# An Antibody on a GIY-YIG Nuclease Family Protein: Reading the Interface

The most distinctive feature of this site is an arginine, a positive charge standing on a helix beside a cysteine and a valine. An oily strand runs nearby, and a polar loop with an acid and another arginine forms the edge. The target is a GIY-YIG nuclease family protein from Gammaproteobacteria, and the binder is an antibody Fv with a heavy chain (HC) and a light chain (LC). Residues are numbered sequentially along each chain.

Target sequence: MNISLARLDAREKWSVYLILASDTSLYCGITNDVERRFKQHQTGKGAKYFRGRQPVKVAWQLNNLTHRQAAAIEPKIKKLSRKRKCQLVNQQSNYSELEQILATK

Starting binder, HC and LC: VH: QVQLVQSGAEVKKPGSSVKVSCKSSGGSDDNGLISWVRQAPGQGLDWMGGIVMDIGYPAYAQKFQGRVTISADIFSNTAYMELNSLTSEDTAVYFCARVFFIGGSGKFDVWGQGTTVTVSS VL: QSALTQPPAVSGTPGQRVTISCSGSDSNFGGVGINWYQQFPGTAPKLLIYSNNNRPSVVPDRFSGSKSGTSASLAISGLQSEDEAEYYCAAESNSFGGFVFGGGTQLTVL

Co-folded model of the target and the binder:
Amino acid sequence: MNISLARLDAREKWSVYLILASDTSLYCGITNDVERRFKQHQTGKGAKYFRGRQPVKVAWQLNNLTHRQAAAIEPKIKKLSRKRKCQLVNQQSNYSELEQILATK
Amino acid sequence: QVQLVQSGAEVKKPGSSVKVSCKSSGGSDDNGLISWVRQAPGQGLDWMGGIVMDIGYPAYAQKFQGRVTISADIFSNTAYMELNSLTSEDTAVYFCARVFFIGGSGKFDVWGQGTTVTVSS
Amino acid sequence: QSALTQPPAVSGTPGQRVTISCSGSDSNFGGVGINWYQQFPGTAPKLLIYSNNNRPSVVPDRFSGSKSGTSASLAISGLQSEDEAEYYCAAESNSFGGFVFGGGTQLTVL
């Protein structure tokens, strides 16, 4: 029995992202719609982190994840140093490059 | 302690451009925002823009959008400000300053010595 | 005109308390932090006060800041002759476009 294309799309529509904030910090989150989530952060309908900071741009994102994959990756990215988060941004790292960064102690 | 050292004074003709450098030294990690502020003779301070040094992301004041380019070289810890299409109204002292954030609040905590740019025919 | 309005000049005598005001338009003043900078002739500005009322440790405690409604104030108590300088307020922005300065206030110590 074939899984519908709509169901496959929903399962693999998640992203993990870094947003550059107005204080130069890099905020990590996950979502199934980066454009909509960014607008929510801009208009005060998003994370509390942006109640004292403005979201400036999506500095990096990794798309086409399952929710489980995104949820597993998010805390690992949050633990990265600023230097390593900037590496993700400057290289526009894909999945395999992210795994290499996360494997380094 | 962080120090900002700027390039020397410049004399320019109208219609030309100027590029001012701002080298930071003395700090362990400089991952903040470097801003550019100018001051015309006898006048106040005018924010031009800045750059997030370690990701190379610039921001510009609306009145300078399209005429100013701000860039960084992270290997030399140097920021650059280039202003083109100069007129006599651009005669000013140009400062760089480090923006430091405490509790999400920004402040200009370190300033360069200033670079005098004179635009005359 | 600057978006932040300061008196062009104030004066005082040694030992007195002076205040320098900074006011903004109703639409953009209330949720922003106000910084104060001191500038002597021929030198770069120096930070005095940040986030309305916080003082760096190197700044004497006779300098203080406050903010109420659409107005902010820098107060200098125990005025000294070396306090003669130009003083600027600056507003933090909620946008990445950053910082707006007031027009400056020349303080003269008589």

The helix arginine is the target's R82. In the starting model, HC D54 forms a salt bridge with it, while HC I55 and Y57 cover the oily surface around the target's L20. HC F101 and LC F96 sit towards the loop and strand.

Nothing here comes from a lab: the structures are computed, and each effect is called from a structure prediction model's own rating of the interface. Whether any of these designs really binds is unknown. Each round changes one or two residues of the running best, and a change is kept only if the prediction improves.

## The heavy-chain loops, H3 and H2

Does HC G104S impair binding of this binder to the target? No, it is predicted to improve binding, and the substitution is carried forward. Position 104 is in CDR-H3, where the glycine makes only a glancing contact with the target's D23. The serine side chain hydrogen-bonds to the backbone of the target's G52. A small polar group probably suits this polar loop better than no side chain at all.

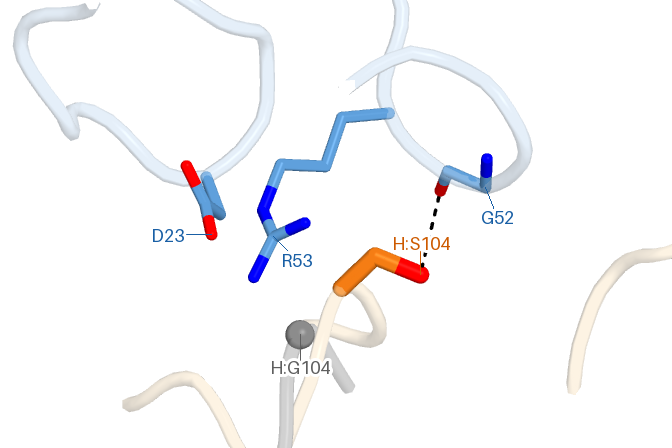
Close-up of HC G104S, with the old side chain in gray, the new one in orange and the target's D23, G52 and R53 in blue. Here and below, any dashes link polar atoms that lie close in one sampled model; the text follows the consensus of the predictions, so the two can differ.

Does HC Y57F leave the binding affinity of the binder intact? No, predicted affinity drops, so the tyrosine stays. Y57, in CDR-H2, lies against the target's L20, V56 and K57, and the phenylalanine touches the same three residues. The contacts therefore don't explain the loss. Only a hydroxyl has gone, so its polarity may be of some use here, but that is a tentative reading.

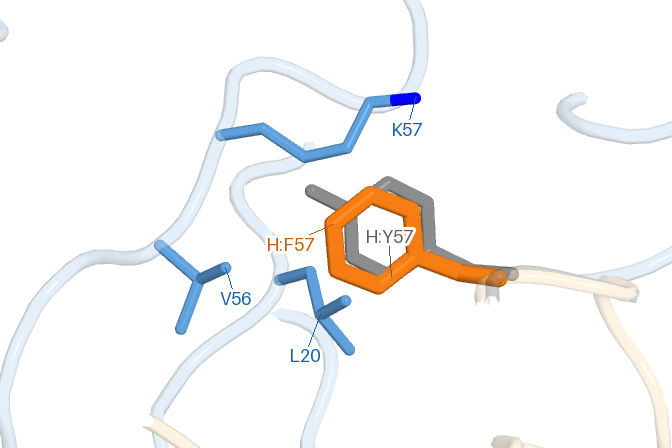
Close-up of HC Y57F, with the target's L20, V56 and K57.

## The light-chain loops, L2 and L3

Does LC N54K bring about stronger binding than that of the running best? No; predicted binding matches the reference, and the substitution is not kept. Position 54 is in CDR-L2, and neither the asparagine nor the lysine holds a lasting contact with the target. A side chain that doesn't engage the surface can plausibly gain a charge at little cost.

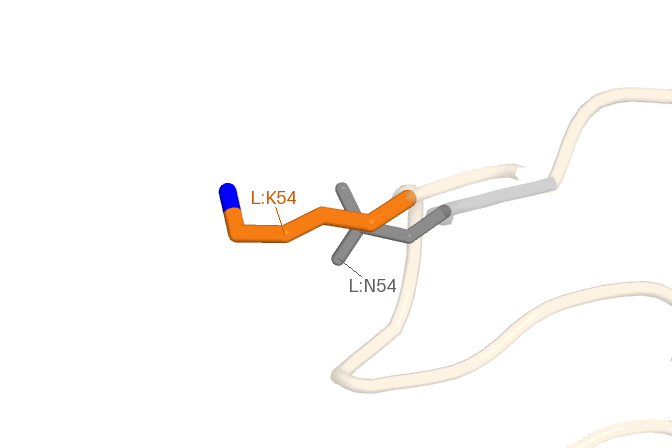
Close-up of LC N54K; no target residue is close enough to be drawn.

Identify the impact of LC N94Y on the binding strength of this binder. Predicted binding strength decreases, and the running best is unchanged. N94, in CDR-L3, has no settled contact with the target. With tyrosine there, the residue's backbone hydrogen-bonds to the target's S22, yet nearby LC F96 loses its own packing against S22. The much larger side chain may disturb its neighbour by more than the new bond repays.

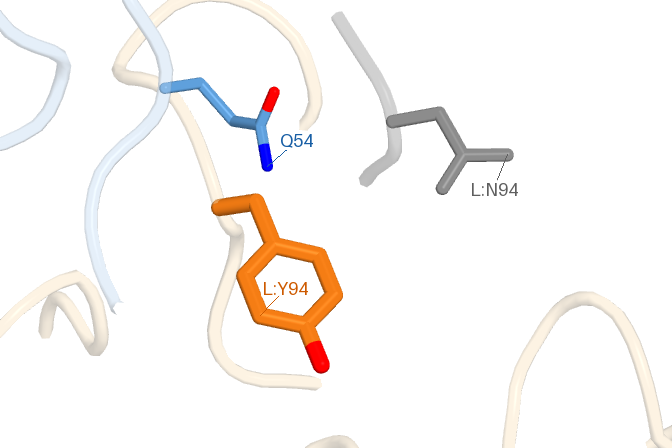
Close-up of LC N94Y, with the old binder laid onto the new pose and the target's Q54 drawn.

## The central patch and its flanks

True or false: HC F101I together with LC N94E makes the binder a weaker binder of the target. True, it becomes far weaker by prediction, and neither substitution is kept. F101, in CDR-H3, packs against the target's D23 and T24; isoleucine keeps D23 but loses T24. E94 makes no steady contact, as N94 made none, and HC S104 loses its hydrogen bond to G52. Isoleucine's smaller, non-aromatic side chain may cover less of the surface, but the pair can't be untangled.

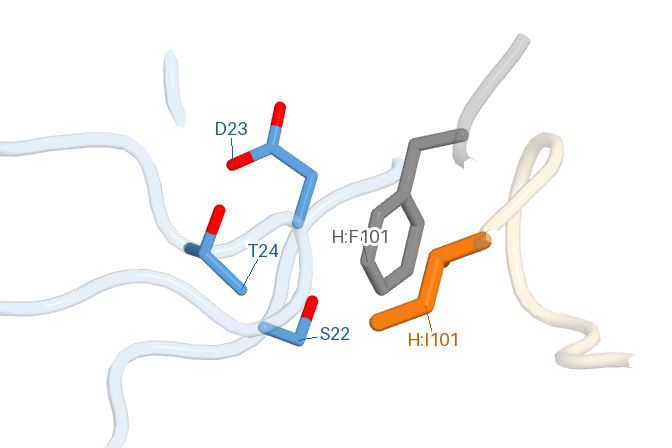
Close-up of HC F101I, with the target's S22, D23 and T24.

Kindly let me know what you would expect HC I55P to do to the strength of binding, if anything. Probably weaken it, and by a large margin according to the model; the isoleucine stays. I55 sits in CDR-H2 and fills an oily patch made by the target's L20, C86 and V89. The model finds no reliable placement for the proline variant. Proline is smaller and more rigid, so it probably fills that patch poorly.

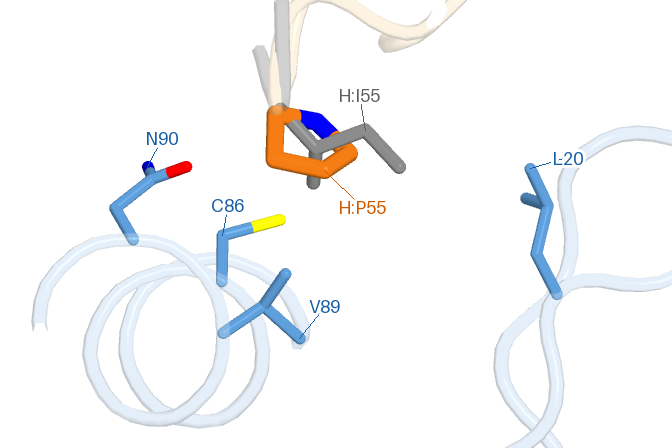
Close-up of HC I55P, with the variant laid onto the earlier design's pose and the target's L20, C86, V89 and N90 drawn.

Does HC Y57D, made along with HC S104H, impair binding of this binder to the target? Yes, predicted binding is badly impaired, and both substitutions are dropped. The tyrosine had covered the target's L20, V56 and K57, and the serine had held the backbone of G52. Neither replacement can be placed with confidence. Aspartate might look like a partner for K57, but a small charged group is likely a poor cover for L20 and V56. How much the histidine adds to the loss is unknown.

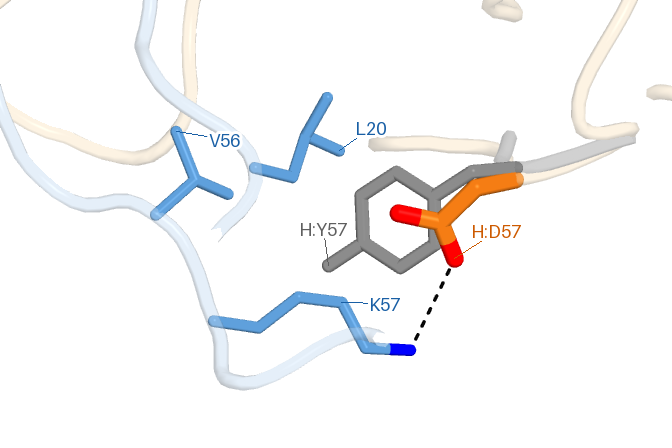
Close-up of HC Y57D, with the target's L20, V56 and K57.

Does the pair HC D54R and HC F101L leave the binding affinity of the binder intact? No, predicted affinity drops sharply, and the running best stands. D54, in CDR-H2, forms the salt bridge with the target's R82, packs against C86 and hydrogen-bonds to N90 through its backbone. F101 lies on D23 and T24. The model can't settle either new side chain. Arginine at 54 would set one positive charge against another, a probable source of trouble, though the leucine may share the blame.

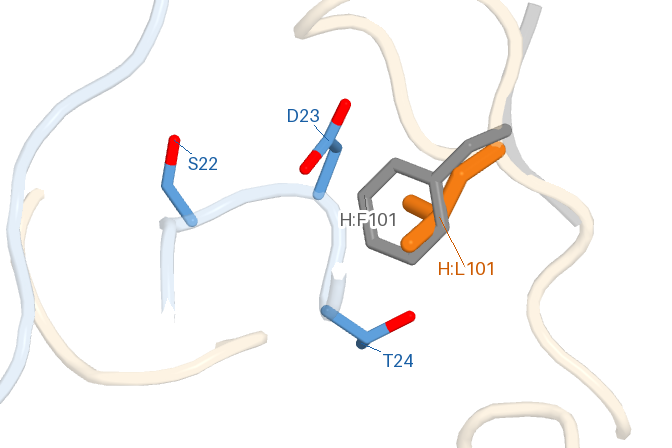
Close-up of HC F101L, with the variant laid onto the earlier design's pose and the target's S22, D23 and T24 drawn.

Do HC D54N and HC Y57E together bring about stronger binding than that of the running best? No, binding weakens greatly in the prediction, and both are set aside. Asparagine is close to aspartate in size but carries no charge, so it can't form the salt bridge with the target's R82. Glutamate gives up the aromatic ring that lay over L20, V56 and K57. No trustworthy pose emerges for either one. Both losses plausibly matter, and this round can't rank them.

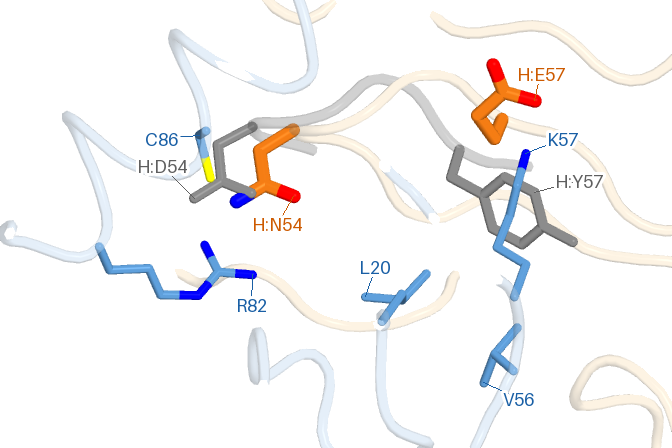
Close-up of HC D54N and HC Y57E, with the target's L20, V56, K57, R82 and C86.

Identify the impact of HC D54S plus LC F96V on the binding strength of this binder. Predicted binding strength decreases by a wide margin, and neither is carried forward. Serine is polar but uncharged, so the salt bridge to the target's R82 is unavailable. F96, in CDR-L3, packs against L20, S22 and V56, and valine offers a smaller side chain with no ring. The variant's contacts can't be read reliably, so the likely causes remain the lost charge, the lost bulk or both.

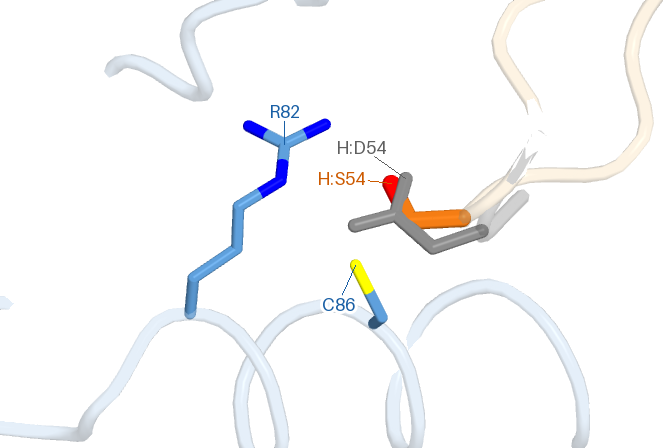
Close-up of HC D54S, with the variant laid onto the earlier design's pose and the target's R82 and C86 drawn.

True or false: HC Y57M makes the binder a weaker binder of the target. True, it becomes much weaker by prediction, and the tyrosine remains. This substitution stands alone, so the effect belongs to position 57. Methionine still packs against the target's L20 and K57, but it swaps V56 for A59. Being oily is apparently not enough here; a flexible chain probably makes a poorer cover than an aromatic ring.

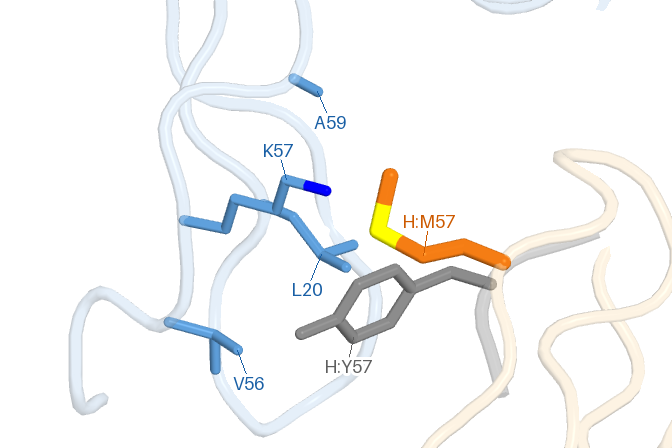
Close-up of HC Y57M, with the target's L20, V56, K57 and A59.

## The polar edge and the rest of H3

Kindly let me know what you would expect HC F101T with HC G103N to do to the strength of binding, if anything. Probably weaken it, and the predicted loss is large, so both are rejected. F101 had packed against the target's D23 and T24, while G103 only brushed D23. The threonine and the asparagine both end up without a firm contact. HC S104 also loses its bond to G52, although LC N94 now packs against Q54. Trading a big ring for a small polar group is a likely contributor, but the two changes aren't separated.

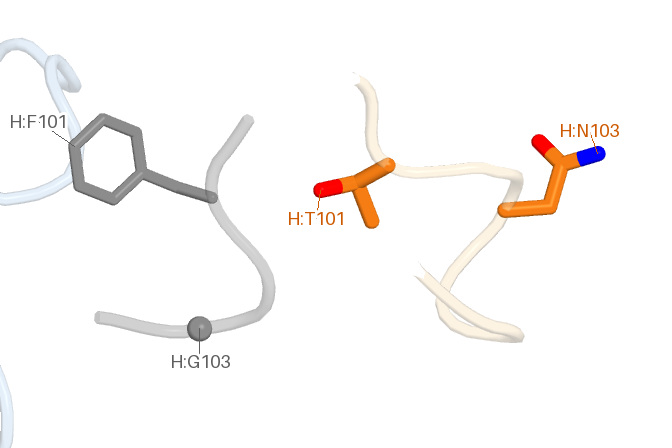
Close-up of HC F101T and HC G103N, with the old binder laid onto the new pose; no target residue is close enough to be drawn.

Does the pair HC M53R and HC G103R impair binding of this binder to the target? No, it improves predicted binding, and both arginines join the running best. Position 53 is in CDR-H2 and 103 in CDR-H3, and neither arginine has a steady contact with the target. The visible change is at HC S104, which leaves the backbone of G52, hydrogen-bonds to the target's D23 and R53, and packs against D23. That shift may account for the gain, but the contacts don't show which arginine, if either, causes it.

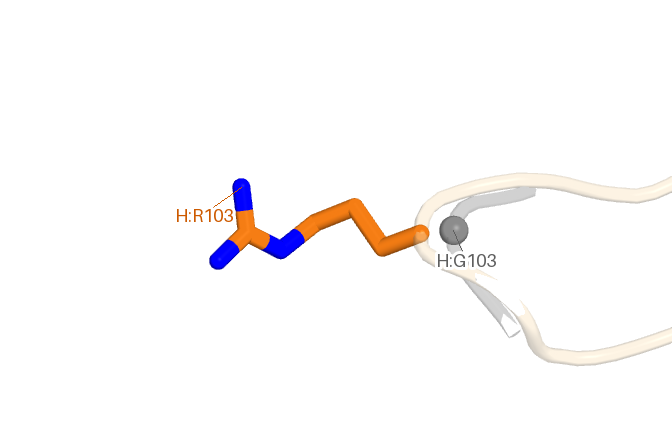
Close-up of HC G103R; no target residue is close enough to be drawn.

Does HC Y57F, now joined by HC F108M, leave the binding affinity of the binder intact? No, predicted affinity falls far, and both original residues stay. The phenylalanine at 57 again touches the target's L20, V56 and K57, just as the tyrosine does. F108, in CDR-H3, has no lasting contact with the target, and neither does the methionine. The contacts leave this large loss unexplained, and it can't be divided between the two positions.

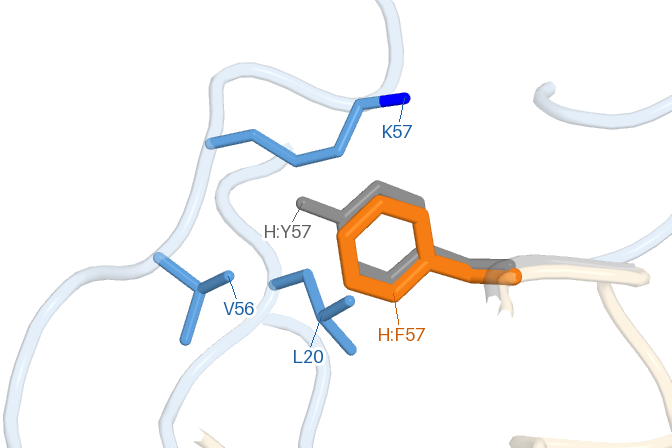
Close-up of HC Y57F from the pair with HC F108M, with the target's L20, V56 and K57.

Does HC S104K bring about stronger binding than that of the running best? No, binding weakens in the prediction, and the serine is retained. Serine bonds to the target's D23 and R53. Lysine instead hydrogen-bonds to the backbone of R51 and packs against G52 and R53, so it has contacts of its own. It also brings a positive charge close to the positive R53, and that repulsion is a reasonable explanation for the loss.

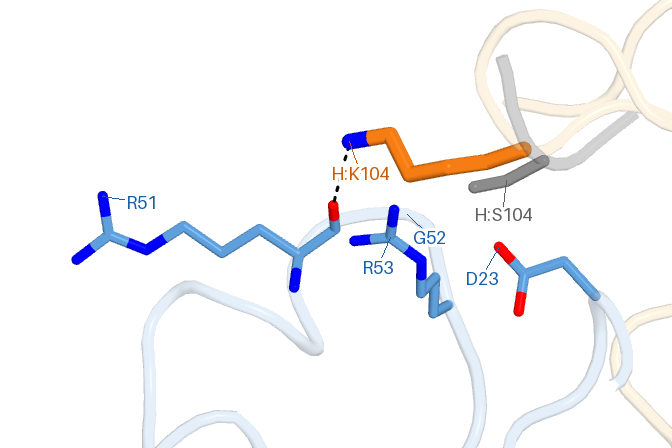
Close-up of HC S104K, with the target's D23, R51, G52 and R53.

Identify the impact of HC S105K and HC K107F, made together, on the binding strength of this binder. Predicted binding strength increases, and both become part of the running best. These CDR-H3 positions have no steady contact with the target before or after. The one recorded gain is elsewhere: LC F96 now also packs against the target's T24. Any benefit is therefore probably indirect, and it can't be assigned to either residue.

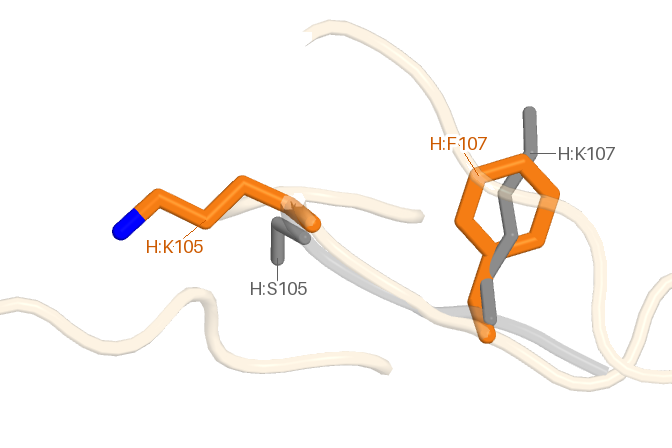
Close-up of HC S105K and HC K107F; no target residue is close enough to be drawn.

## The light-chain rim and the H2 aromatic

True or false: LC G98S makes the binder a weaker binder of the target. False; its predicted binding barely shifts, and the glycine is kept. G98 is in CDR-L3, only two residues from F96, but it doesn't hold on to the target itself, and neither does the serine. Adding such a small side chain away from the contact surface would plausibly change little.

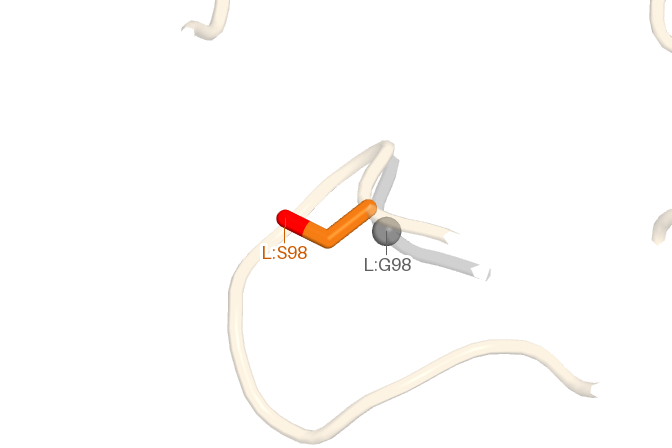
Close-up of LC G98S; no target residue is close enough to be drawn.

Kindly let me know what you would expect HC Y57F with LC S93G to do to the strength of binding, if anything. Probably nothing: the prediction is about level, and the running best is left as it was. Phenylalanine keeps the tyrosine's contacts with the target's L20, V56 and K57. Position 93, in CDR-L3, has no steady contact with either residue. The same HC substitution alone lowered the prediction in an earlier version of the binder, so the hydroxyl's value may depend on its surroundings, or S93G may offset its loss.

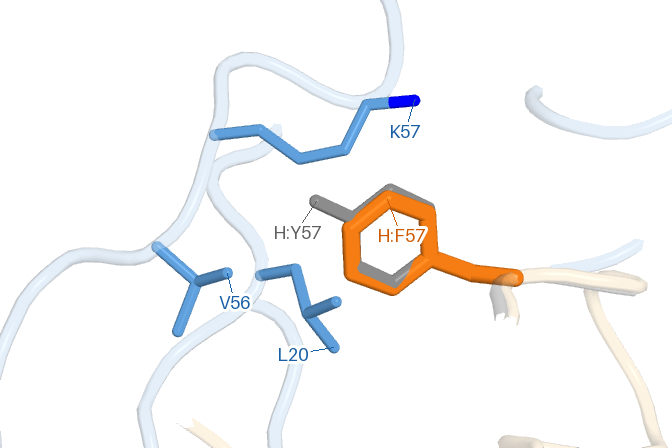
Close-up of HC Y57F from the pair with LC S93G, with the target's L20, V56 and K57.

## The whole interface

The overall best is the design that holds HC M53R, G103R, G104S, S105K and K107F, with the LC unchanged. It is predicted to be far better than the starting binder.

Final design, HC and LC: VH: QVQLVQSGAEVKKPGSSVKVSCKSSGGSDDNGLISWVRQAPGQGLDWMGGIVRDIGYPAYAQKFQGRVTISADIFSNTAYMELNSLTSEDTAVYFCARVFFIRSKGFFDVWGQGTTVTVSS VL: QSALTQPPAVSGTPGQRVTISCSGSDSNFGGVGINWYQQFPGTAPKLLIYSNNNRPSVVPDRFSGSKSGTSASLAISGLQSEDEAEYYCAAESNSFGGFVFGGGTQLTVL

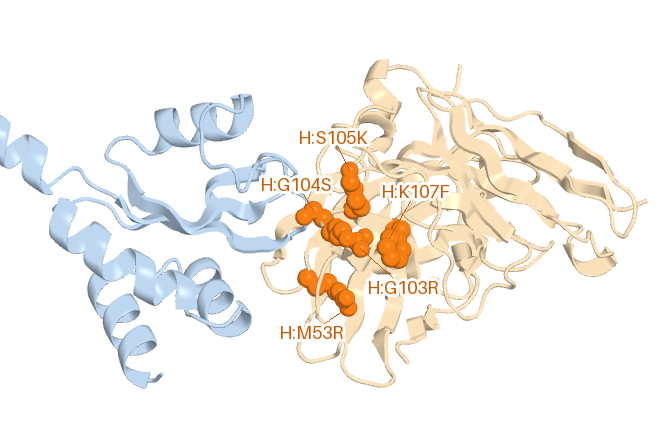
The whole final complex, with the target in pale blue, the binder in pale orange and the side chains that differ from the start shown as orange spheres.

## What this target wants from a binder

The predictions favor a negative charge facing the target's R82. HC D54 supplies it, and asparagine, serine and arginine all accompany large losses, though each came with a second substitution. Beside it, HC I55 fills the oily patch of L20, C86 and V89; proline, tested alone, fares far worse there.

HC 57 calls for an aromatic ring over L20, V56 and K57. Methionine alone does badly, and the two acids do badly in pairs. Phenylalanine keeps the contacts but gives mixed results, so tyrosine is the safer choice. HC F101 and LC F96 also appear to need their large rings: every smaller replacement tried coincides with a large loss, but never in isolation.

At the polar edge, HC 104 favors a small polar side chain. Serine improves on glycine and, in the final model, reaches both D23 and R53. Lysine there is predicted to weaken binding, so a positive charge close to R53 is best avoided. The arginines at HC 53 and 103 and the changes at HC 105 and 107 help as pairs without touching the target steadily, so they are better copied together than explained one by one.

On the LC, positions 54 and 98 tolerate the single changes tried, while a bulky tyrosine at 94 is predicted to cost binding. Overall, the predictions favor keeping the acid, the oily cover and the rings, and exploring the residues around them with care.